User: The target is a DUF4214 domain-containing protein from Sphingomonas: MSRPFKREAEGSVAKALSYGASDAQALVDVCYHAVLGRAPDPAGLTAYCGMIHDRPDRETLIAMVRSIAMSEEARDYREHHLSAQERSAAR

The starting antibody Fv is: VH: EVQLVQSGAEVKKPGASVKVSCKASGYTFTFSSIHWVRQAPGQGLEWIGYIFLPAGFTTYRRKFQGRVTMTADTSTSTVYMELSSLRSEDTAVYYCARQGPPPGGASGFDYWGQGTLVTVSS VL: DVQVTQSPSSLSASVGDRVTITCRSSQSLQDSYGRNYLSWYLHKPGKAPQLLIYEASTLASGVPDRFSGSGSGTDFTLTISSLQPEDFATYYCQQSAYLPFTFGQGTKVEIK

Computed backbone of the complex, before any changes:
Amino acid sequence: MSRPFKREAEGSVAKALSYGASDAQALVDVCYHAVLGRAPDPAGLTAYCGMIHDRPDRETLIAMVRSIAMSEEARDYREHHLSAQERSAAR
Amino acid sequence: EVQLVQSGAEVKKPGASVKVSCKASGYTFTFSSIHWVRQAPGQGLEWIGYIFLPAGFTTYRRKFQGRVTMTADTSTSTVYMELSSLRSEDTAVYYCARQGPPPGGASGFDYWGQGTLVTVSS
Amino acid sequence: DVQVTQSPSSLSASVGDRVTITCRSSQSLQDSYGRNYLSWYLHKPGKAPQLLIYEASTLASGVPDRFSGSGSGTDFTLTISSLQPEDFATYYCQQSAYLPFTFGQGTKVEIK
């Protein structure tokens, strides 16, 4: 628990990933990078990992991805990323 | 325009409870992280805890665990903080604050409510 | 809990002075991507705190460029290049790398 996660997750980011907790952390991390182009902040990581641990099913993962993807930050990232790709492709 | 508007000042007796509201507008409330911070007279800022609406997740600083509850009403875009078993040392101005644009990011607390004075006196 | 400690506790300065305030953390606030979870706030009595700097050095929207932040890991500095009358306030650093989030004790900047 020297990382941003609580001890109750049987792990913390102190060792980056632990059993059970490491799966949730990896899922949140991948989602943040894919959708926002950045690593999750400690508060967001803790909250989404808590959500996943409370209900570790497909609906919960979809809800997480959807909530991140619908954010203003996700829109800004897509617009910047898409604009850069369009300029490169045009060359 | 992002705004956080809090309920008015409260005067309470020891042992009572107080419920402070924080109404959000100007952004997508349901993907927000709302933190509560207080300042007792002559003291610095003290973080109490937060609520993360997408997950329905709450966490509190240990000293408040068991006495504080944070909830939300999405139909009114309002977060509540209830503090029970009040003591004189709970006299403080209580603030709600948003952490960066949703879903929170690495930003600090970019928008704050105006503060709610809670006075606990015998 | 991660402690952040400010220095000095207070200072007196005149309009136009360069002011520096330091914040030291008991643990590194830097993640593996190089981001530092350290913010600076300005706080005046009767008003809500105002975010000045986040991620150690990024200026918040609407904040004058006389404010700047620097540092990484455990040692951070807020600098006001030319103090203005509206800058007399208490300044707080805040770490958000670990829960619970914690604030420094504050640095009161008073008019000389």

Where do they meet?

Model: The antibody covers the target's loop from Arg38 to Asp41 and the helix from Pro42 to Met51, also reaching His33 and Met70. I label antibody residues heavy or light, numbered sequentially along each chain. Each step is compared with the template, the best design so far. Every structure, gain, loss and neutral effect here is a computational estimate, not a measurement.

User: Tell me what heavy p.Gly105Arg + light p.Tyr33Leu does to affinity.

Model: Lowers it sharply, by prediction. In the template, the heavy Gly105 backbone hydrogen-bonds to target Asp41, while light Tyr33 bonds to target His33 and rests against Ala39. The variant cannot be placed reliably, so its contacts are unknown.

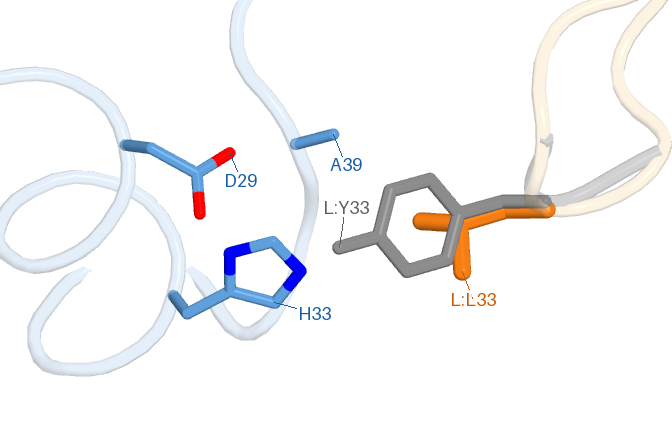
Light p.Tyr33Leu, with the old side chain gray, the new one orange, and target Asp29, His33 and Ala39 blue. The close-ups each come from a single predicted structure, whose polar contacts are dashed; the text goes by what most predictions agree on, which may be fewer bonds.

User: Is heavy p.Pro101Tyr + light p.Leu99Ile good or bad news for binding?

Model: Good news: predicted binding rises, and this becomes the template. Heavy Pro101 has no lasting contact, whereas the larger tyrosine reaches target Glu73. Both aliphatic side chains at light 99 lie against target Thr46. The added contact may explain the gain, though neither change is tested alone.

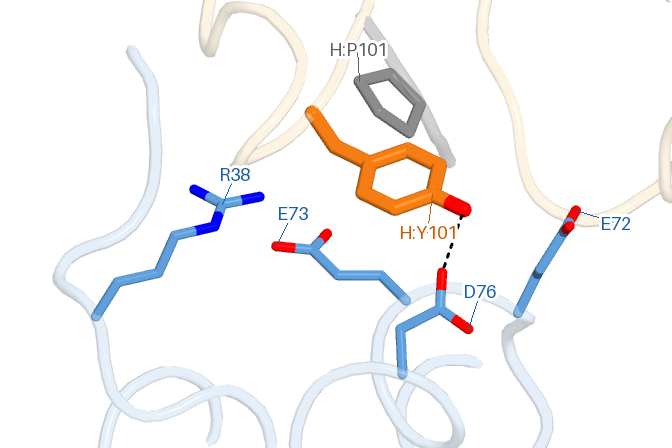
Heavy p.Pro101Tyr overlaid on the new pose, with target Arg38, Glu72, Glu73 and Asp76.

User: How does heavy p.Tyr27Val + heavy p.Tyr101Leu look?

Model: Poor; modelled binding deteriorates. Heavy 27 loses a faint touch on target Glu72, and heavy 101 moves from target Glu73 to Ser67 and Ser71 as the antibody shifts. Heavy Thr28 also loses its backbone hydrogen bond to target Glu72, which may contribute.

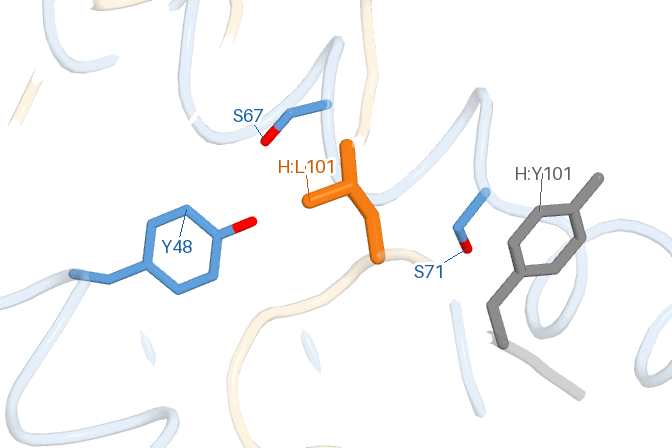
Heavy p.Tyr101Leu overlaid on the new pose, with target Tyr48, Ser67 and Ser71.

User: In what direction, if any, would heavy p.Phe52Ile + light p.Arg35Gln move binding?

Model: Steeply downward, in the prediction. Heavy Phe52 covers target Gly44, Ala47 and Tyr48, and light Arg35 hydrogen-bonds to the target's Ala39 backbone. No dependable pose emerges for the variant. A flat ring plausibly fits over those small helix residues better than branched isoleucine.

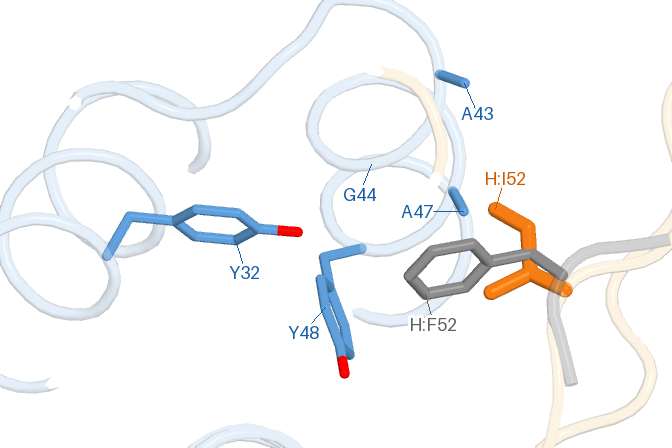
Heavy p.Phe52Ile overlaid on the earlier pose, with target Gly44, Ala47 and Tyr48.

User: What does heavy p.Gly104Arg + light p.Tyr37Phe do to affinity?

Model: Raises it, as computed, so both enter the template. Without its hydroxyl, light 37 leaves target Asp41 but stays against Pro42, a good partner for an aromatic ring. Heavy 104 makes no stable contact before or after, so the contacts leave this gain unexplained.

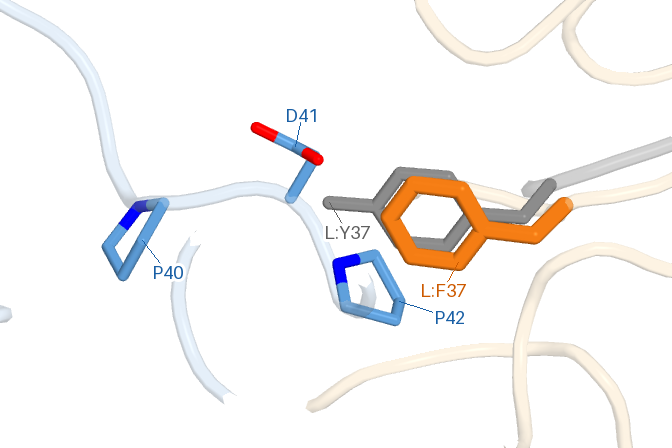
Light p.Tyr37Phe with target Pro40, Asp41 and Pro42.

User: Is heavy p.Phe31Asp + light p.Tyr98Lys good or bad news?

Model: Good news: expected binding rises, and both are carried forward. Heavy Phe31 lies on target Ser67, Met70 and Ser71. Aspartate keeps the Ser71 contact and hydrogen-bonds to the target backbone at Glu72 and Glu73, which may outweigh Glu72's like charge. Light 98 has no settled contact either way.

Nearby, heavy Arg104 gains a salt bridge to target Asp76, heavy Tyr101 moves from target Glu73 to Arg38, and heavy Gln99 loses a hydrogen bond to target Asp41.

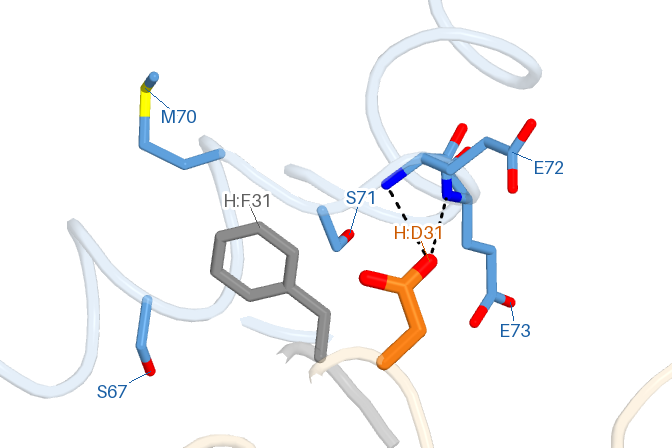
Heavy p.Phe31Asp with target Ser67, Met70, Ser71, Glu72 and Glu73.

User: How does heavy p.Gln99Asn + light p.Arg35Val look?

Model: Unremarkable, with predicted binding about the same, so the template stays. Heavy 99 grazes target Ala43 either way. Valine at light 35 gives up hydrogen bonds to the target's Ala39 and Pro40 backbone, but also removes a positive charge near target Arg38. Those effects may cancel.

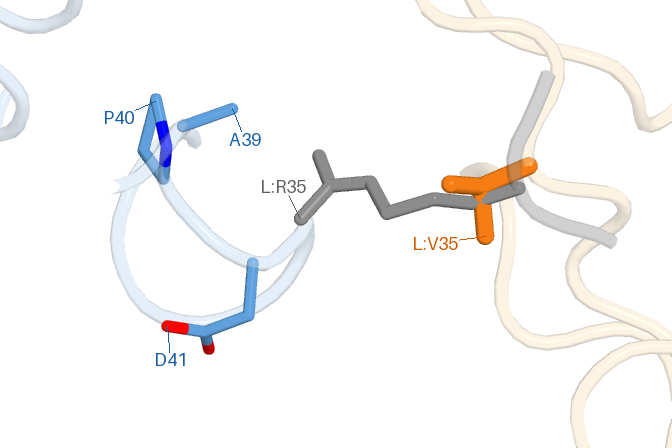
Light p.Arg35Val with target Ala39, Pro40 and Asp41.

User: Which way, if any, would heavy p.Tyr50Ile + heavy p.Pro54Val move binding?

Model: Far downward, as modelled. Heavy Tyr50 presses on target Ala43 and hydrogen-bonds to its backbone, while the shorter, nonpolar isoleucine hardly reaches it. Heavy Val54 meets target Ser67 more fully than proline does, but heavy Arg104 loses a salt bridge to target Glu72. Losing the tyrosine's fit is a plausible cause.

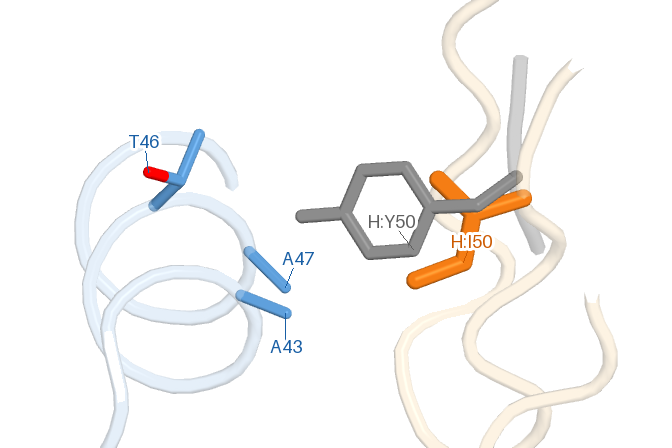
Heavy p.Tyr50Ile with target Ala43, Thr46 and Ala47.

User: Tell me what heavy p.Phe57Thr + heavy p.Tyr101Arg does to affinity.

Model: Leaves it about unchanged, by prediction. Heavy Phe57 spans target Thr46, Ala47 and Gly50, whereas threonine only brushes Ala47. Heavy Arg101 forms salt bridges with target Glu72 and Asp76, but heavy Arg104 loses those same bridges, so one arginine seems simply to replace the other.

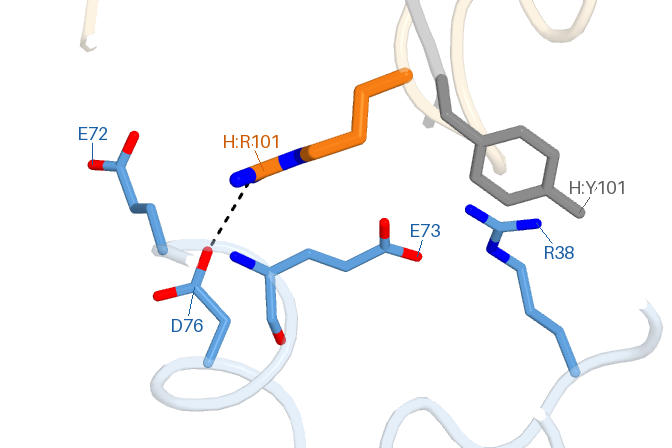
Heavy p.Tyr101Arg with target Arg38, Glu72, Glu73 and Asp76.

User: Is heavy p.Phe52Met + light p.Arg35Ile good or bad news?

Model: Bad news: computed binding suffers greatly. Methionine at heavy 52 keeps target Tyr48 but trades Gly44 and Ala47 for Met51. Light 35 exchanges its bonds to the target backbone for contact with Pro42, and the antibody shifts. Since valine appears tolerated at light 35, the missing ring is the likelier cause.

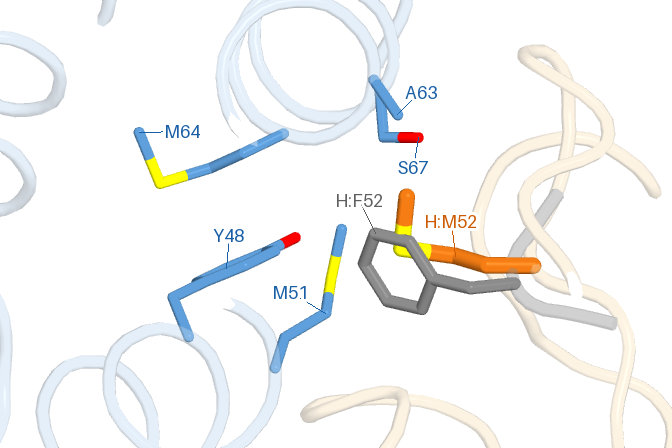
Heavy p.Phe52Met overlaid on the new pose, with target Tyr48, Met51 and Ser67.

User: How does heavy p.Gln99Tyr + light p.Phe37Pro look?

Model: Very poor; predicted binding drops steeply. Heavy Tyr99 makes fuller contact with target Ala43, but light 37 nearly lets go of target Pro42, and light Tyr33 comes off target His33. Proline may distort the light-chain loop, or the bulky tyrosine may crowd its neighbours.

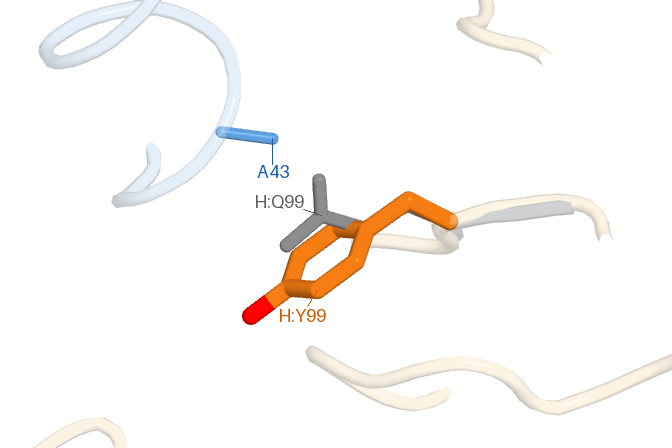
Heavy p.Gln99Tyr overlaid on the new pose, with target Ala43.

User: In what direction, if any, would heavy p.Phe52Tyr + heavy p.Pro54Trp move binding?

Model: Downward, as modelled. Heavy Tyr52 retains the ring's contacts and adds a hydrogen bond to target Tyr32. Heavy 54 goes from a glancing touch to covering target Tyr48, Met51, Ala63, Met64 and Ser67, hydrogen-bonding to the last. These richer contacts don't explain the decline, though burying extra bulk and polar groups can carry a cost.

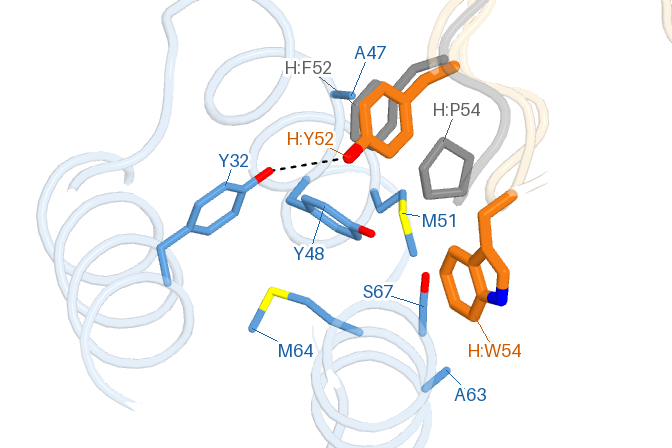
Heavy p.Phe52Tyr + heavy p.Pro54Trp with target Tyr32, Tyr48, Met51 and Ser67.

User: What does heavy p.Pro102Tyr + light p.Ile99Leu do to affinity?

Model: Leaves the computed affinity much the same. Heavy Pro102 skims target Glu73, while tyrosine lies across Glu72, Glu73 and Asp76. Heavy Arg104 loses both salt bridges there, perhaps offsetting that packing. Light 99 stays on target Thr46.

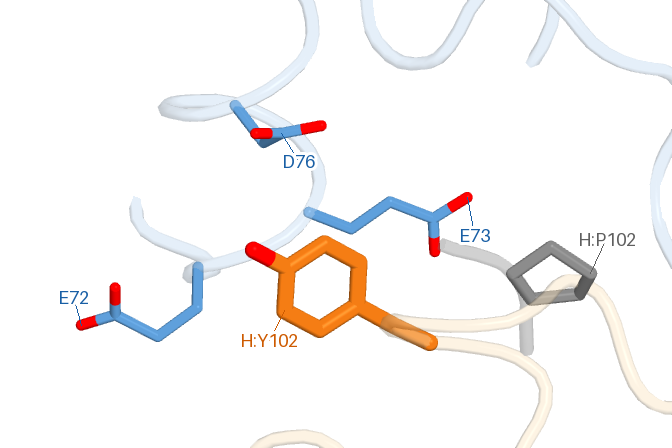
Heavy p.Pro102Tyr overlaid on the new pose, with target Glu72, Glu73 and Asp76.

User: Is heavy p.Phe57Val + light p.Tyr33Phe good or bad news?

Model: Neutral news: expected binding holds about level. Heavy Val57 keeps only target Ala47. Light Phe33 loses the tyrosine's hydrogen bond to target Asp29 but still rests on His33 and Ala39. Neither that hydroxyl nor the heavy 57 ring seems essential.

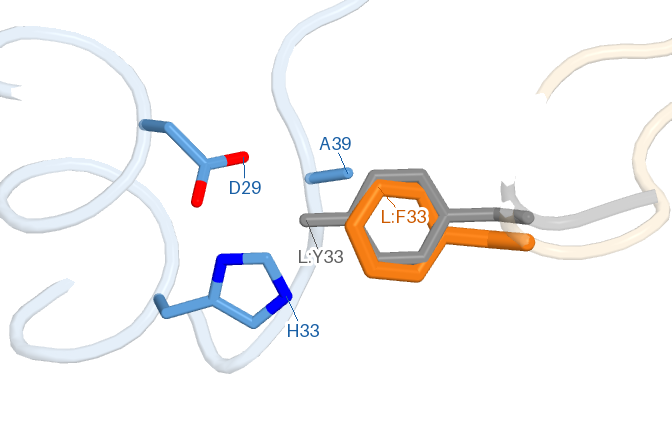
Light p.Tyr33Phe with target Asp29, His33 and Ala39.

User: How does heavy p.Tyr101Leu + light p.Ala97Leu look?

Model: Unremarkable, with modelled binding roughly unchanged. Heavy 101 leaves target Arg38, and light 97 still only skims target Pro42. Heavy Arg104 loses its salt bridges, but heavy Gln99 bonds to target Asp41 and heavy Pro102 meets target Arg38, possibly compensating. This template apparently can do without heavy Tyr101.

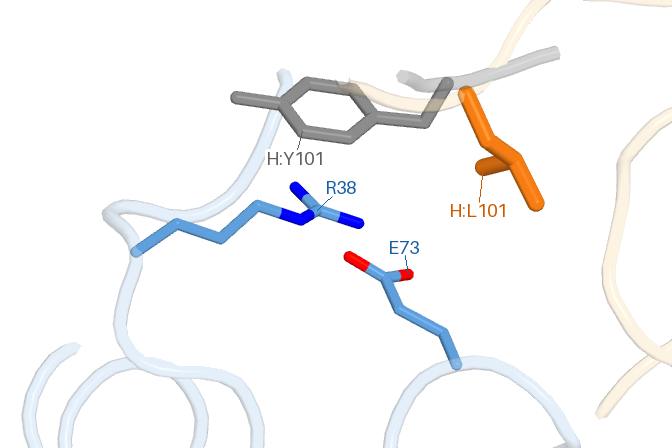
Heavy p.Tyr101Leu with target Arg38 and Glu73.

User: Which way, if any, would light p.Phe37Val + light p.Ser96Phe move binding?

Model: Downward, by prediction. Light Val37 still contacts target Pro42, while light 96 moves its faint touch from there to target Thr46. Heavy Tyr50 loses target Ala43 and heavy Phe52 loses target Gly44, suggesting that these light-chain changes unsettle the heavy chain's seat on the helix.

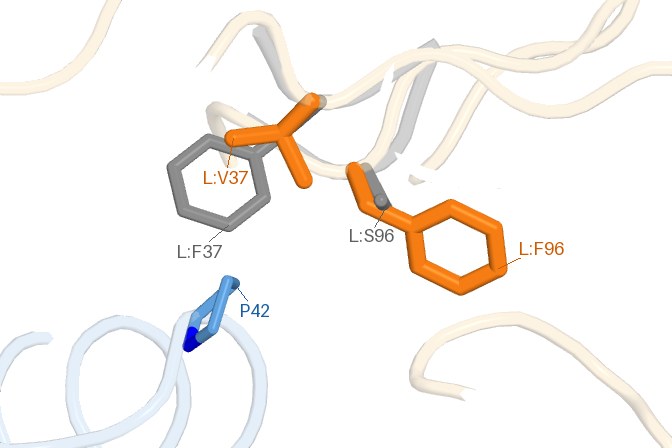
Light p.Phe37Val + light p.Ser96Phe overlaid on the new pose, with target Pro42.

User: Tell me what heavy p.Tyr50Arg + light p.Ser96Arg does to affinity.

Model: Lowers it greatly, as computed. Heavy Arg50 keeps the hydrogen bond to the target's Ala43 backbone and adds one to Thr46, but lacks the ring's packing. Light 96 still grazes target Pro42, and light Ile99 loses target Thr46. Two new positive charges probably suit this uncharged stretch poorly, even with hydrogen bonds.

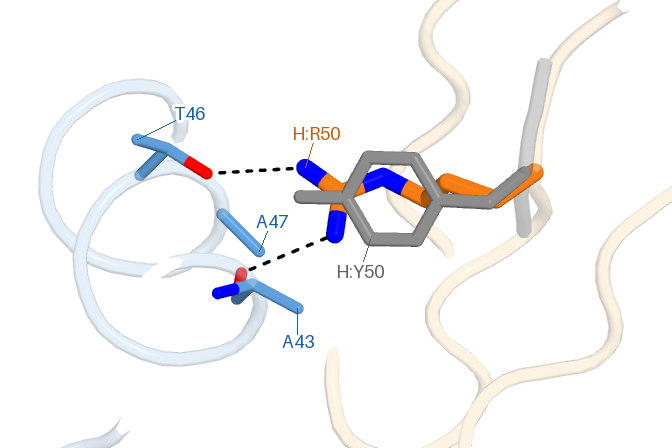
Heavy p.Tyr50Arg with target Ala43, Thr46 and Ala47.

User: Is light p.Ser32Lys + light p.Lys98Tyr good or bad news?

Model: Neutral news: predicted binding is about the same, and the template stays. Neither position holds a persistent target contact before or after, which fits that result.

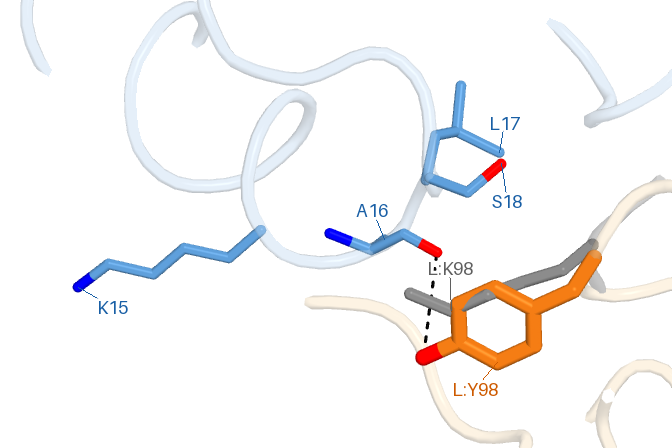
Light p.Lys98Tyr overlaid on the new pose, with target Lys15, Ala16, Leu17 and Ser18.

User: Which design ranks highest overall?

Model: The one carrying heavy p.Phe31Asp + p.Pro101Tyr + p.Gly104Arg and light p.Tyr37Phe + p.Tyr98Lys + p.Leu99Ile. It is predicted to bind far better than the start, with a confidently modelled interface.

Its sequence is: VH: EVQLVQSGAEVKKPGASVKVSCKASGYTFTDSSIHWVRQAPGQGLEWIGYIFLPAGFTTYRRKFQGRVTMTADTSTSTVYMELSSLRSEDTAVYYCARQGYPPRGASGFDYWGQGTLVTVSS VL: DVQVTQSPSSLSASVGDRVTITCRSSQSLQDSYGRNFLSWYLHKPGKAPQLLIYEASTLASGVPDRFSGSGSGTDFTLTISSLQPEDFATYYCQQSAKIPFTFGQGTKVEIK

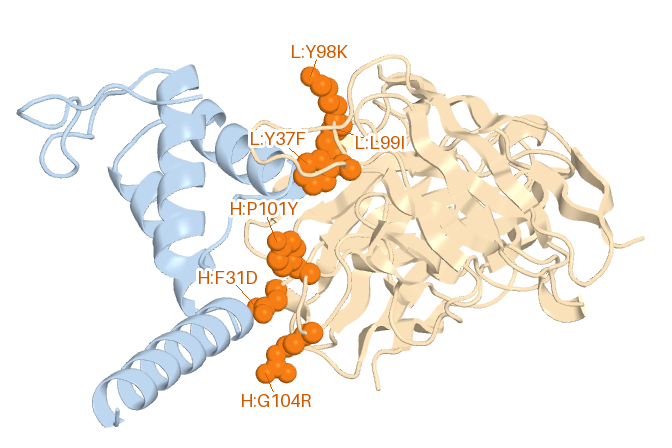
The whole final complex, target pale blue and antibody pale orange, with side chains that differ from the start as orange spheres.

User: What does this target want from a binder?

Model: The changes come in pairs, so individual roles are inferred. Along the target helix from Pro42 to Tyr48, the predictions favor aromatic packing: tyrosine at heavy 50, with its bond to the target backbone, and phenylalanine at heavy 52 and light 37. Isoleucine or leucine at light 99 covers target Thr46.

At the target's acidic patch, they favor aspartate at heavy 31 for the Glu72 and Glu73 backbone, and arginine at heavy 104 facing target Glu72 and Asp76, though its salt bridges appear replaceable. Either tyrosine or phenylalanine serves at light 33, while heavy 57, heavy 101 and light 35 tolerate more variety.

The predictions disfavor variants that remove the rings at heavy 50, heavy 52 or light 37, or add bulk at heavy 54 or light 96, even when new contacts appear.